A binder for this site has to solve two chemical problems at once. One part of the surface is greasy, a helix face lined with leucine, valine and alanine, and it rewards side chains that shun water. Beside it lie a strand carrying an acidic glutamate and a loop with exposed backbone, and these call for charge and hydrogen bonds. The target is a DUF2384 domain-containing protein from Agrococcus, and the binder is a nanobody, a single small antibody domain that reaches out with three loops, CDR1 to CDR3. Everything below is computed, not measured: the structures are predicted, and each effect reflects how a structure prediction model rates the interface.

Target sequence: MPQETAGSSQHVDPAPLSSAIGEFWPLAQTAVRLESSETELLKLVASGSVLSVVTADEQLLFPAFQFDERRVLPDLVPVLETLMPASDGWQVTQWLMTPSRQLGGRTPLETSRKGDAKFLRRLSSLAKDQAKTWARTTESR

Starting nanobody: QVQLQESGGGLVQPGGSLRLSCAASGTTRRIRYAGWYRQAPGKERELVASIIGSDTTVYAESVEGRFTISRDNVKNTLYLQMNSLKPEDTAMYYCRDLRTGSWGQGTQVTVSS

This is the structural model for those sequences.
């Protein structure tokens, strides 16, 4: 571990988030970063207004990519509220990270960060279609 | 695959009580992340109460103080005790396992004089 260190420090730019595409935060850490209580964050989990996953060993974790400063990305919230009732957090995470031709080759996550109004409307439509597909599959299983 | 079966709904007068049950089958894992949701005709499905992790409970403002969520780990069953029922509580009530995203088929609660 160079010290430099360093941290990883070597990765000058930019981004803590570059290392964090797979980064997941536990409940207490997430609540602190959002300047919220754990109870309030859990209300968002239950309503589907924040993306969370449950690991095989039953830990509740929050993908860090959804956050900007002290909040869930505003244009992502409606997408989550559409998708989470129809699926689980792992499947939603995978969907958010998958490029789409209807989004100009960008992922839904990228679109929710910087998409213009046209692409945000397409994103909403794609999310609704996906939720219908997932709800149909879940019902038949 | 987790299968969830709700029961305990019915017709009740305002001010009455009902206890809903949600039995989980198809798994040996305890239900640790679960909740009750409801959908009235013409409305979106909404959170009623959730139990997350060991003992953290979350309630919608409209039901706090009147409803109590609980869990029986031996029976792997989630409960919703509903007291002081109001006509506004009339809805189809659904149980959900938050880990898998699975929904039950629902049980109807009708509060009418």
């Amino acid at each position: 571990m160079p010290q430099e260190t360093a941290g990883s420090s070597q990765h000058v730019d930019p981004a803590p988030l570059s290392s964090a595409i797979g980064e997941f935060w536990p409940l207490a850490q997430t609540a602190v970063r959002l300047e919220s209580s754990e109870t309030e964050l859990l209300k968002l989990v239950a309503s589907g207004s924040v993306l969370s996953v449950v690991t095989a060993d039953e830990q509740l974790l929050f993908p860090a990519f959804q956050f900007d400063e002290r909040r869930v990305l505003p244009d992502l919230v409606p997408v989550l509220e559409t998708l989470m009732p129809a699926s689980d957090g792992w499947q939603v995470t995978q969907w958010l990270m998958t490029p789409s031709r209807q989004l100009g080759g960008r992922t839904p996550l990228e679109t929710s960060r910087k998409g213009d109004a046209k692409f945000l409307r397409r994103l909403s439509s794609l999310a609704k279609d996906q939720a219908k597909t997932w709800a149909r599959t879940t019902e038949s299983r | 695959q987790v299968q969830l079966q709700e029961s305990g709904g019915g017709l009740v007068q305002p001010g009455g009580s009902l206890r809903l049950s949600c039995a989980a089958s198809g798994t040996t894992r305890r239900i640790r992340y679960a909740g009750w949701y409801r959908q009235a005709p013409g409305k979106e499905r909404e959170l009623v109460a959730s139990i997350i992790g060991s003992d953290t409970t979350v309630y919608a403002e409209s039901v706090e103080g009147r409803f109590t969520i609980s869990r029986d780990n031996v029976k792997n069953t989630l409960y919703l005790q509903m007291n002081s029922l109001k006509p506004e509580d009339t809805a189809m009530y659904y149980c959900r396992d938050l880990r898998t995203g699975s929904w039950g088929q629902g049980t109807q609660v009708t509060v009418s004089s």

Residues are numbered sequentially along each chain. In the starting model, the binder's Ile52 and Thr56 (CDR2) rest on the target's Leu42, and Val58 covers Leu42 and Lys43. Arg32 and Tyr33 (CDR1) meet the target's Glu58, while Arg99 (CDR3) lies against Val54. Arg96 (CDR3) hydrogen-bonds to the backbone of the target's Met84, Pro85 and Ser87. Each step changes the current lead, and its substitutions are kept only if the model favors the result.

The first step puts leucine in place of Ile52 and phenylalanine in place of Gly101. The variant is far less likely to bind, by the model, so the current lead stays. Ile52 sits on Leu42, and Gly101 only grazes the target's Ser87 and Asp88. The model finds no reliable placement for the variant, so contacts cannot explain the drop. Bulky phenylalanine where there was no side chain may be part of it.

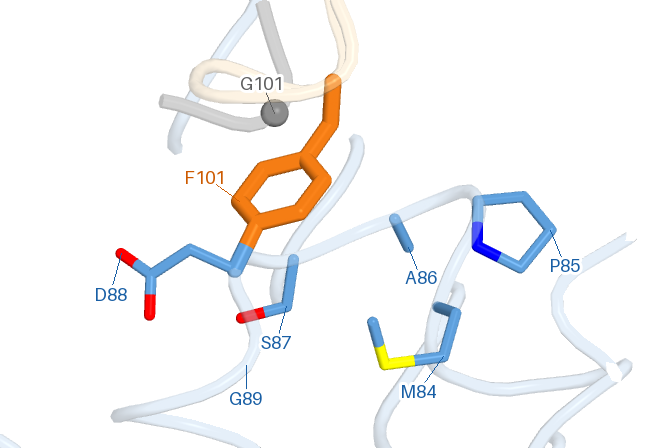
Phenylalanine in place of Gly101, near the target's Pro85, Ser87 and Asp88; old side chain gray, new one orange, target residues blue. Throughout, dashed lines are the polar contacts of just the one model drawn; a bond that most other predictions lack is treated as absent in the text.

The second step brings tyrosine in place of Arg29 and asparagine in place of Ser54. By the model, this is less likely to bind, and neither substitution is kept. Arg29, in CDR1, gives up its hydrogen bond to the backbone of the target's Ala56, and Tyr29 makes no steady contact instead. Residue 54 has none before or after. The binder's Trp103 also loses its packing against Pro85, a distant change that the substitutions do not obviously explain.

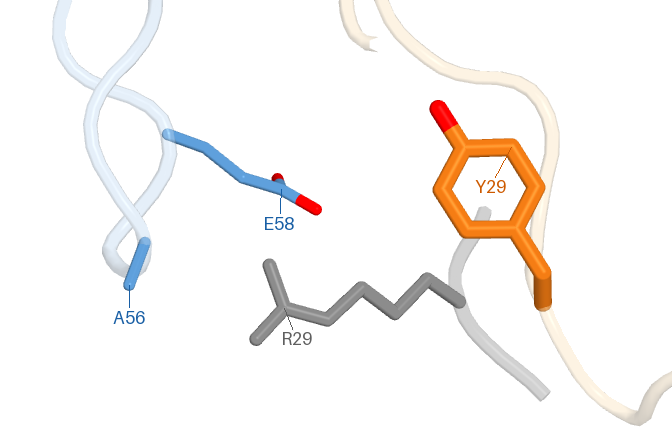
Tyrosine in place of Arg29, beside the target's Ala56 and Glu58.

Next come three substitutions together: tryptophan in place of Ile52, leucine in place of Thr56 and lysine in place of Gly101. The trio is less likely to bind, the model says, and the current lead is unchanged. Trp52 actually spreads from Leu42 to Val45 and Ala46, and Leu56 keeps to Leu42. But the pose shifts: Lys101 bonds to the backbone of Met84, while Arg96 loses its bonds to Met84 and Ser87 and its packing on Pro85. Perhaps the two basic side chains compete for the same stretch of loop.

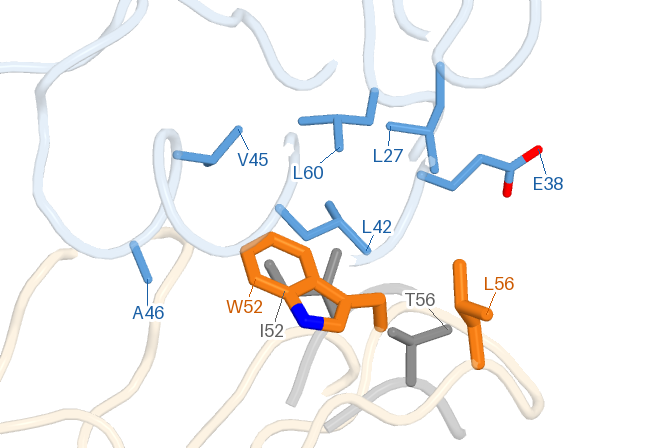
Tryptophan in place of Ile52 and leucine in place of Thr56, near the target's Leu42, Val45 and Ala46.

In the fourth step, glutamine takes the place of Ile52 and tryptophan the place of Thr56. The pair is less likely to bind, by the model, and is dropped. Both original residues sit on Leu42, but the variant has no dependable pose to compare. Polar glutamine is plausibly a poor match for this greasy helix face, though the contribution of Trp56 can't be separated out.

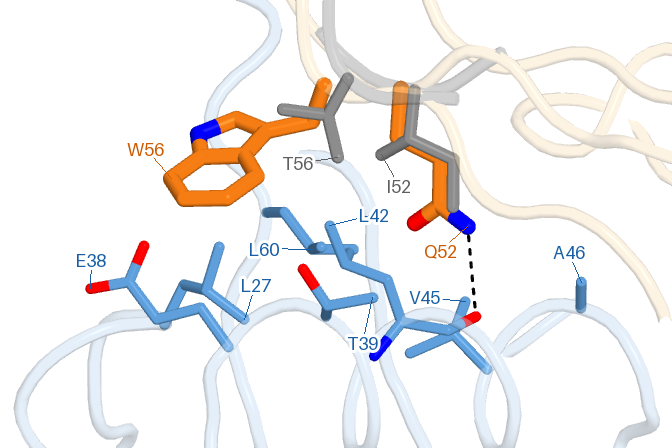
Glutamine in place of Ile52 and tryptophan in place of Thr56, near the target's Leu42, Val45 and Ala46.

The fifth step combines tryptophan in place of Ile52 with leucine in place of Arg96. The model sees the result as about as likely to bind as before, so the current lead stays. Trp52 now covers Leu42, Val45, Ala46 and Leu60, while Leu96 forfeits every steady contact Arg96 had with the loop, and Thr56 comes away from Leu42. The added greasy contact may offset the lost hydrogen bonds, but the pair can't show how much each side weighs.

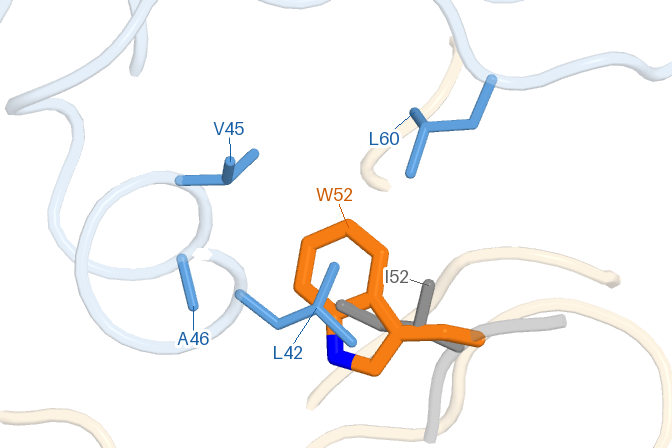
Tryptophan in place of Ile52, facing the target's Leu42, Val45, Ala46 and Leu60.

Step six places aspartate in place of Arg32 and valine in place of Arg99. This variant is far less likely to bind, by the model's estimate, and is set aside. In the current lead, Arg32 lies against Glu58 and Arg99 against Val54. No trustworthy pose emerges for the variant, but charge offers a likely reason: two positive side chains near an acidic residue are gone, and one is now negative.

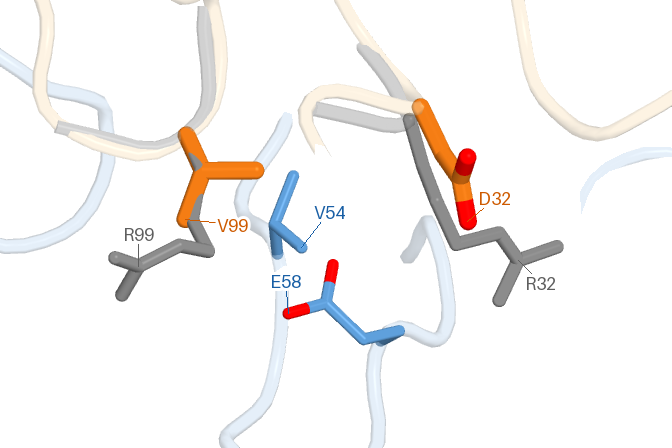
Aspartate in place of Arg32 and valine in place of Arg99, laid onto the earlier design's pose, near the target's Val54 and Glu58.

Step seven sets lysine in place of Arg32 and serine in place of Thr100. The model rates this more likely to bind, and both substitutions carry forward. Lys32 still rests against Glu58, keeping a positive charge by the acid, and Ser100 makes the same marginal contact with Asp88 as the threonine did. Arg99 now also reaches Glu58. That extra contact may help, though the step doesn't show which substitution brings it about.

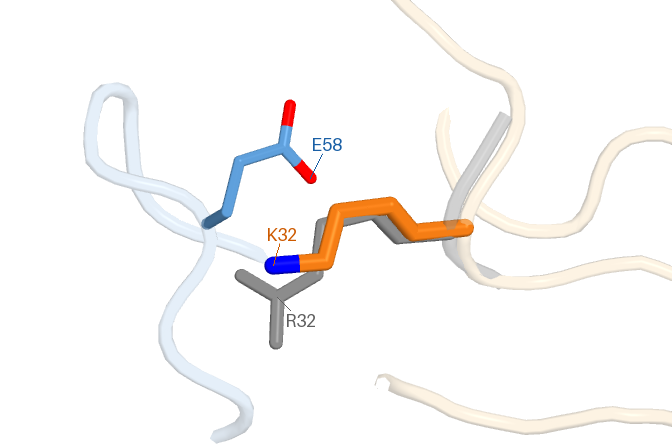
Lysine in place of Arg32, beside the target's Glu58.

The next step has glycine in place of Ala34, phenylalanine in place of Ile52 and aspartate in place of Ser54. The new version is far more likely to bind, by the model, and all three join the current lead. Phe52 keeps Ile52's contact with Leu42 and adds Val45. A larger, aromatic side chain plausibly suits this greasy face. Residues 34 and 54 have no steady contact with the target before or after, so their share remains unknown.

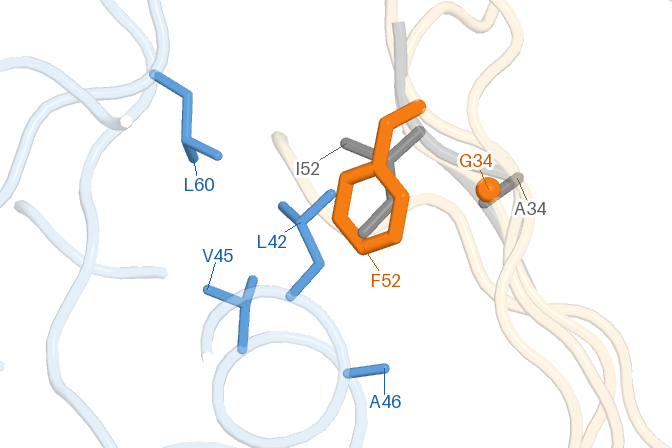
Phenylalanine in place of Ile52 and glycine in place of Ala34, near the target's Leu42, Val45 and Ala46.

Step nine pairs glycine in place of Thr56 with lysine in place of Arg99. It is more likely to bind, the model predicts, and both are carried forward. Gly56 gives up the contact with Leu42, yet Phe52 now also reaches Ala46, and Asp55 meets Leu27. Lys99 keeps Val54 and the salt bridge to Glu58, and adds hydrogen bonds to the backbone of Thr55 and Ala56. Those added bonds are a reasonable explanation, though the two substitutions are not tested apart.

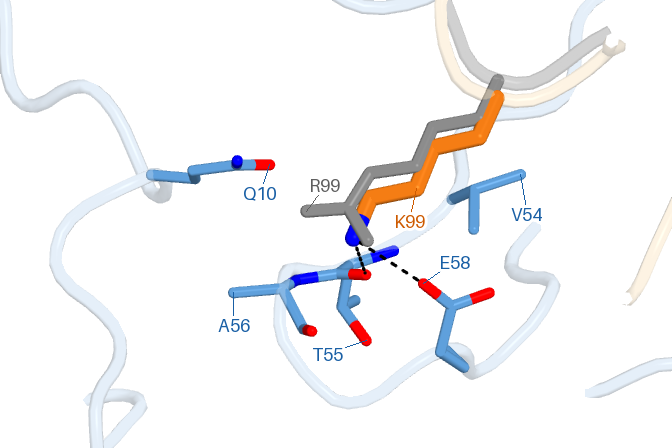
Lysine in place of Arg99, near the target's Val54, Thr55, Ala56 and Glu58.

Step ten introduces glutamate in place of Arg29 and glutamine in place of Tyr59. Now the design is far less likely to bind, by the model, and the current lead holds. Arg29 only skims Glu58, and Tyr59, in CDR2, only skims Lys43; both contacts vanish. The pose also shifts, costing Lys99 its salt bridge to Glu58 and its bond to Thr55, and Arg96 its bond to Pro85. A second negative charge near Glu58 is one likely cause.

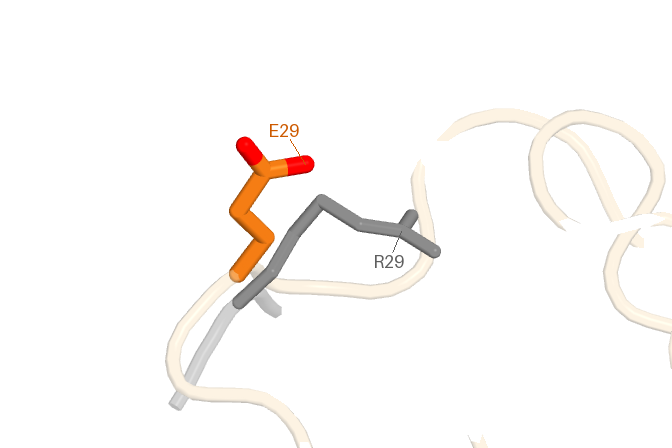
Glutamate in place of Arg29, with the old binder laid onto the new pose; no target residue is close enough to be drawn.

Step eleven tries arginine in place of Tyr59 and leucine in place of Gly101. The outcome is far less likely to bind, in the model's view, and neither is kept. Arg59 loses the slight touch on Lys43, whose like charge it may not suit. Leu101 does pack against Ser87, but Arg96 loses its bonds to Met84 and Ser87, and Lys99 its bond to Ala56. The new contact doesn't make up for those.

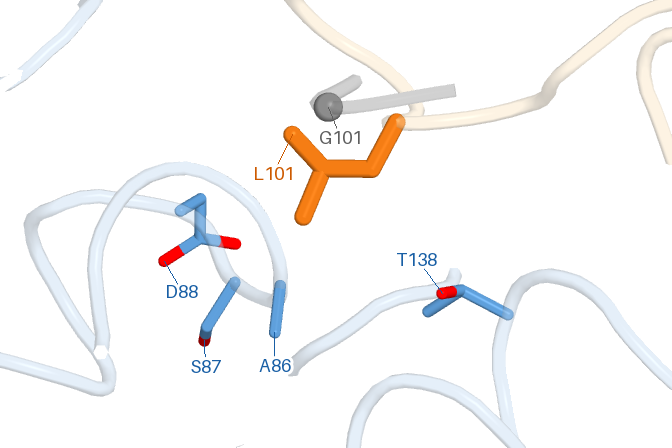
Leucine in place of Gly101, near the target's Ala86, Ser87 and Asp88.

Step twelve swaps in serine in place of Lys32 and glutamate in place of Arg96. By the model, the variant is far less likely to bind, and the lead is untouched. Lys32 hydrogen-bonds to the backbone of Glu58, and Arg96 holds the backbone of Met84, Pro85 and Ser87. The variant's pose is too uncertain to read, but two positive charges are lost, and short, uncharged serine is a weak substitute beside an acid.

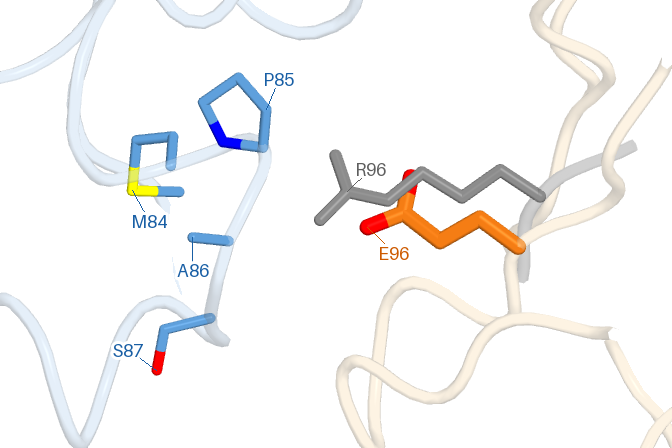
Glutamate in place of Arg96, near the target's Met84, Pro85 and Ser87.

Step thirteen puts arginine in place of Lys32, serine in place of Gly56 and arginine in place of Lys99. Together they are less likely to bind, by the model, and the current lead keeps its lysines and glycine. Arg99 retains Val54 and the salt bridge to Glu58 but drops the bonds to Thr55 and Ala56, while Arg32 merely brushes Glu58. Arg29 gains a bond to Ala56, but Phe52 loses Ala46 and Asp55 loses Leu27. Charge is unchanged here, so the lost contacts are the likelier reason.

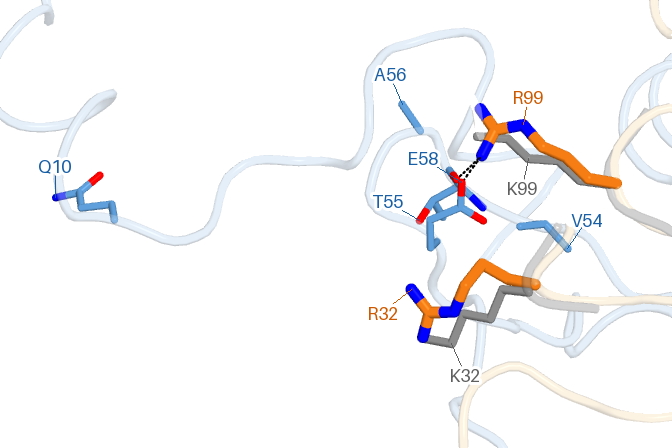
Arginine in place of Lys99 and of Lys32, near the target's Val54, Thr55, Ala56 and Glu58.

Step fourteen has arginine in place of Tyr33 and aspartate in place of Arg96. The model finds it far less likely to bind, and it is not adopted. Tyr33 lies on Val54 and Leu60 and bonds to the backbone of Glu58. Without a firm pose for the variant, the cause is open, though a charged side chain probably fits those two greasy residues less well than an aromatic ring.

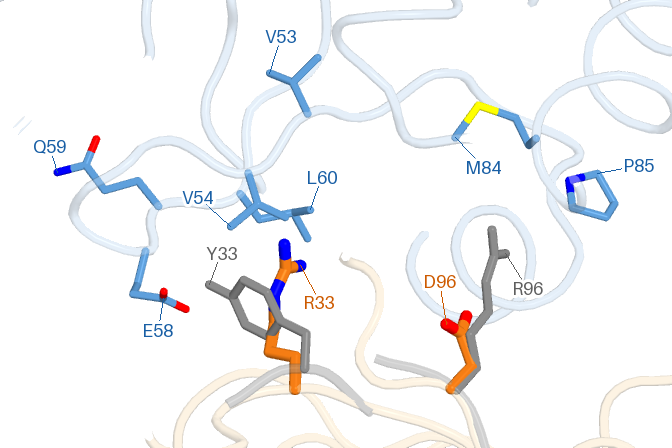
Arginine in place of Tyr33 and aspartate in place of Arg96, laid onto the earlier design's pose, near the target's Val54, Glu58, Leu60 and Pro85.

Step fifteen sets alanine in place of Val58 and glutamine in place of Arg96. This, too, is far less likely to bind, by the model, and the lead stands. Val58 covers Leu42 and Lys43, and the smaller alanine offers less surface to do so. Glutamine is polar but lacks arginine's charge. The model gives no settled pose, so the loss can't be divided between them.

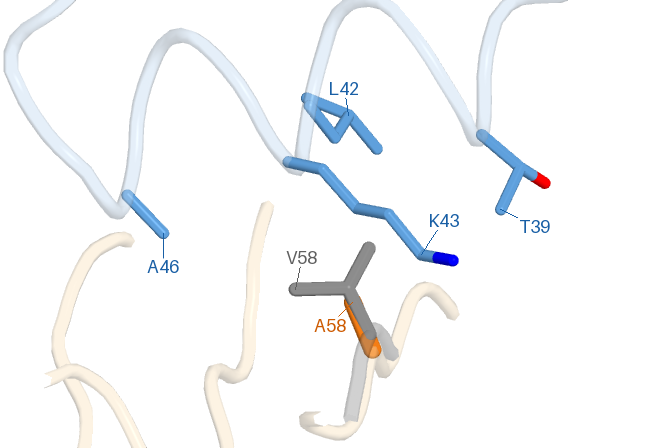
Alanine in place of Val58, laid onto the earlier design's pose, near the target's Leu42 and Lys43.

The best design overall is therefore the one from step nine, which the model rates far more likely to bind than the start. It carries Lys32, Gly34, Phe52, Asp54, Gly56, Lys99 and Ser100.

Final nanobody: QVQLQESGGGLVQPGGSLRLSCAASGTTRRIKYGGWYRQAPGKERELVASIFGDDGTVYAESVEGRFTISRDNVKNTLYLQMNSLKPEDTAMYYCRDLKSGSWGQGTQVTVSS

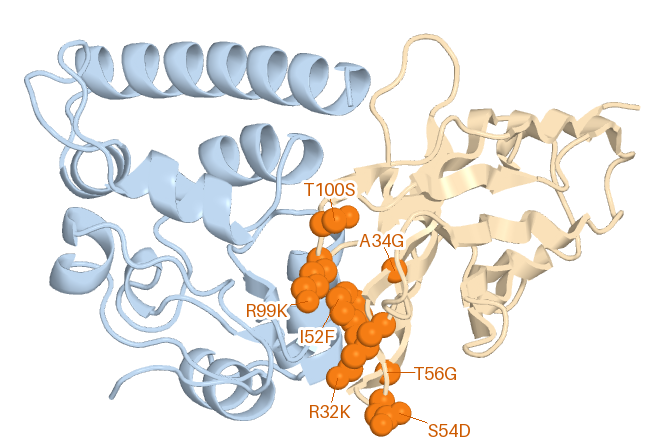
The whole final complex, target pale blue and binder pale orange, with side chains that differ from the start as orange spheres.

What does this target want from a binder? On the helix face, the predictions favor a large aromatic at position 52, with phenylalanine in the best design; tryptophan makes similar contacts but never appears in a favored combination. Val58 beside it is best kept. Near Glu58, they favor positive charge at 32 and 99, with lysine ahead of arginine in the combinations tried, and Tyr33 kept for its mix of ring and hydrogen bond. At the loop, Arg96 looks valuable: glutamate, aspartate and glutamine all appear in far weaker variants, though leucine costs nothing overall when paired with Trp52. Framework residues Tyr37, Leu47 and Trp103 add contacts and were never varied.

What the predictions disfavor is negative charge at 29, 32 or 96, and any side chain at 101, where phenylalanine, lysine and leucine all come with losses. Position 56 seems best left small. Most substitutions were tested in company, so these are leanings rather than isolated effects.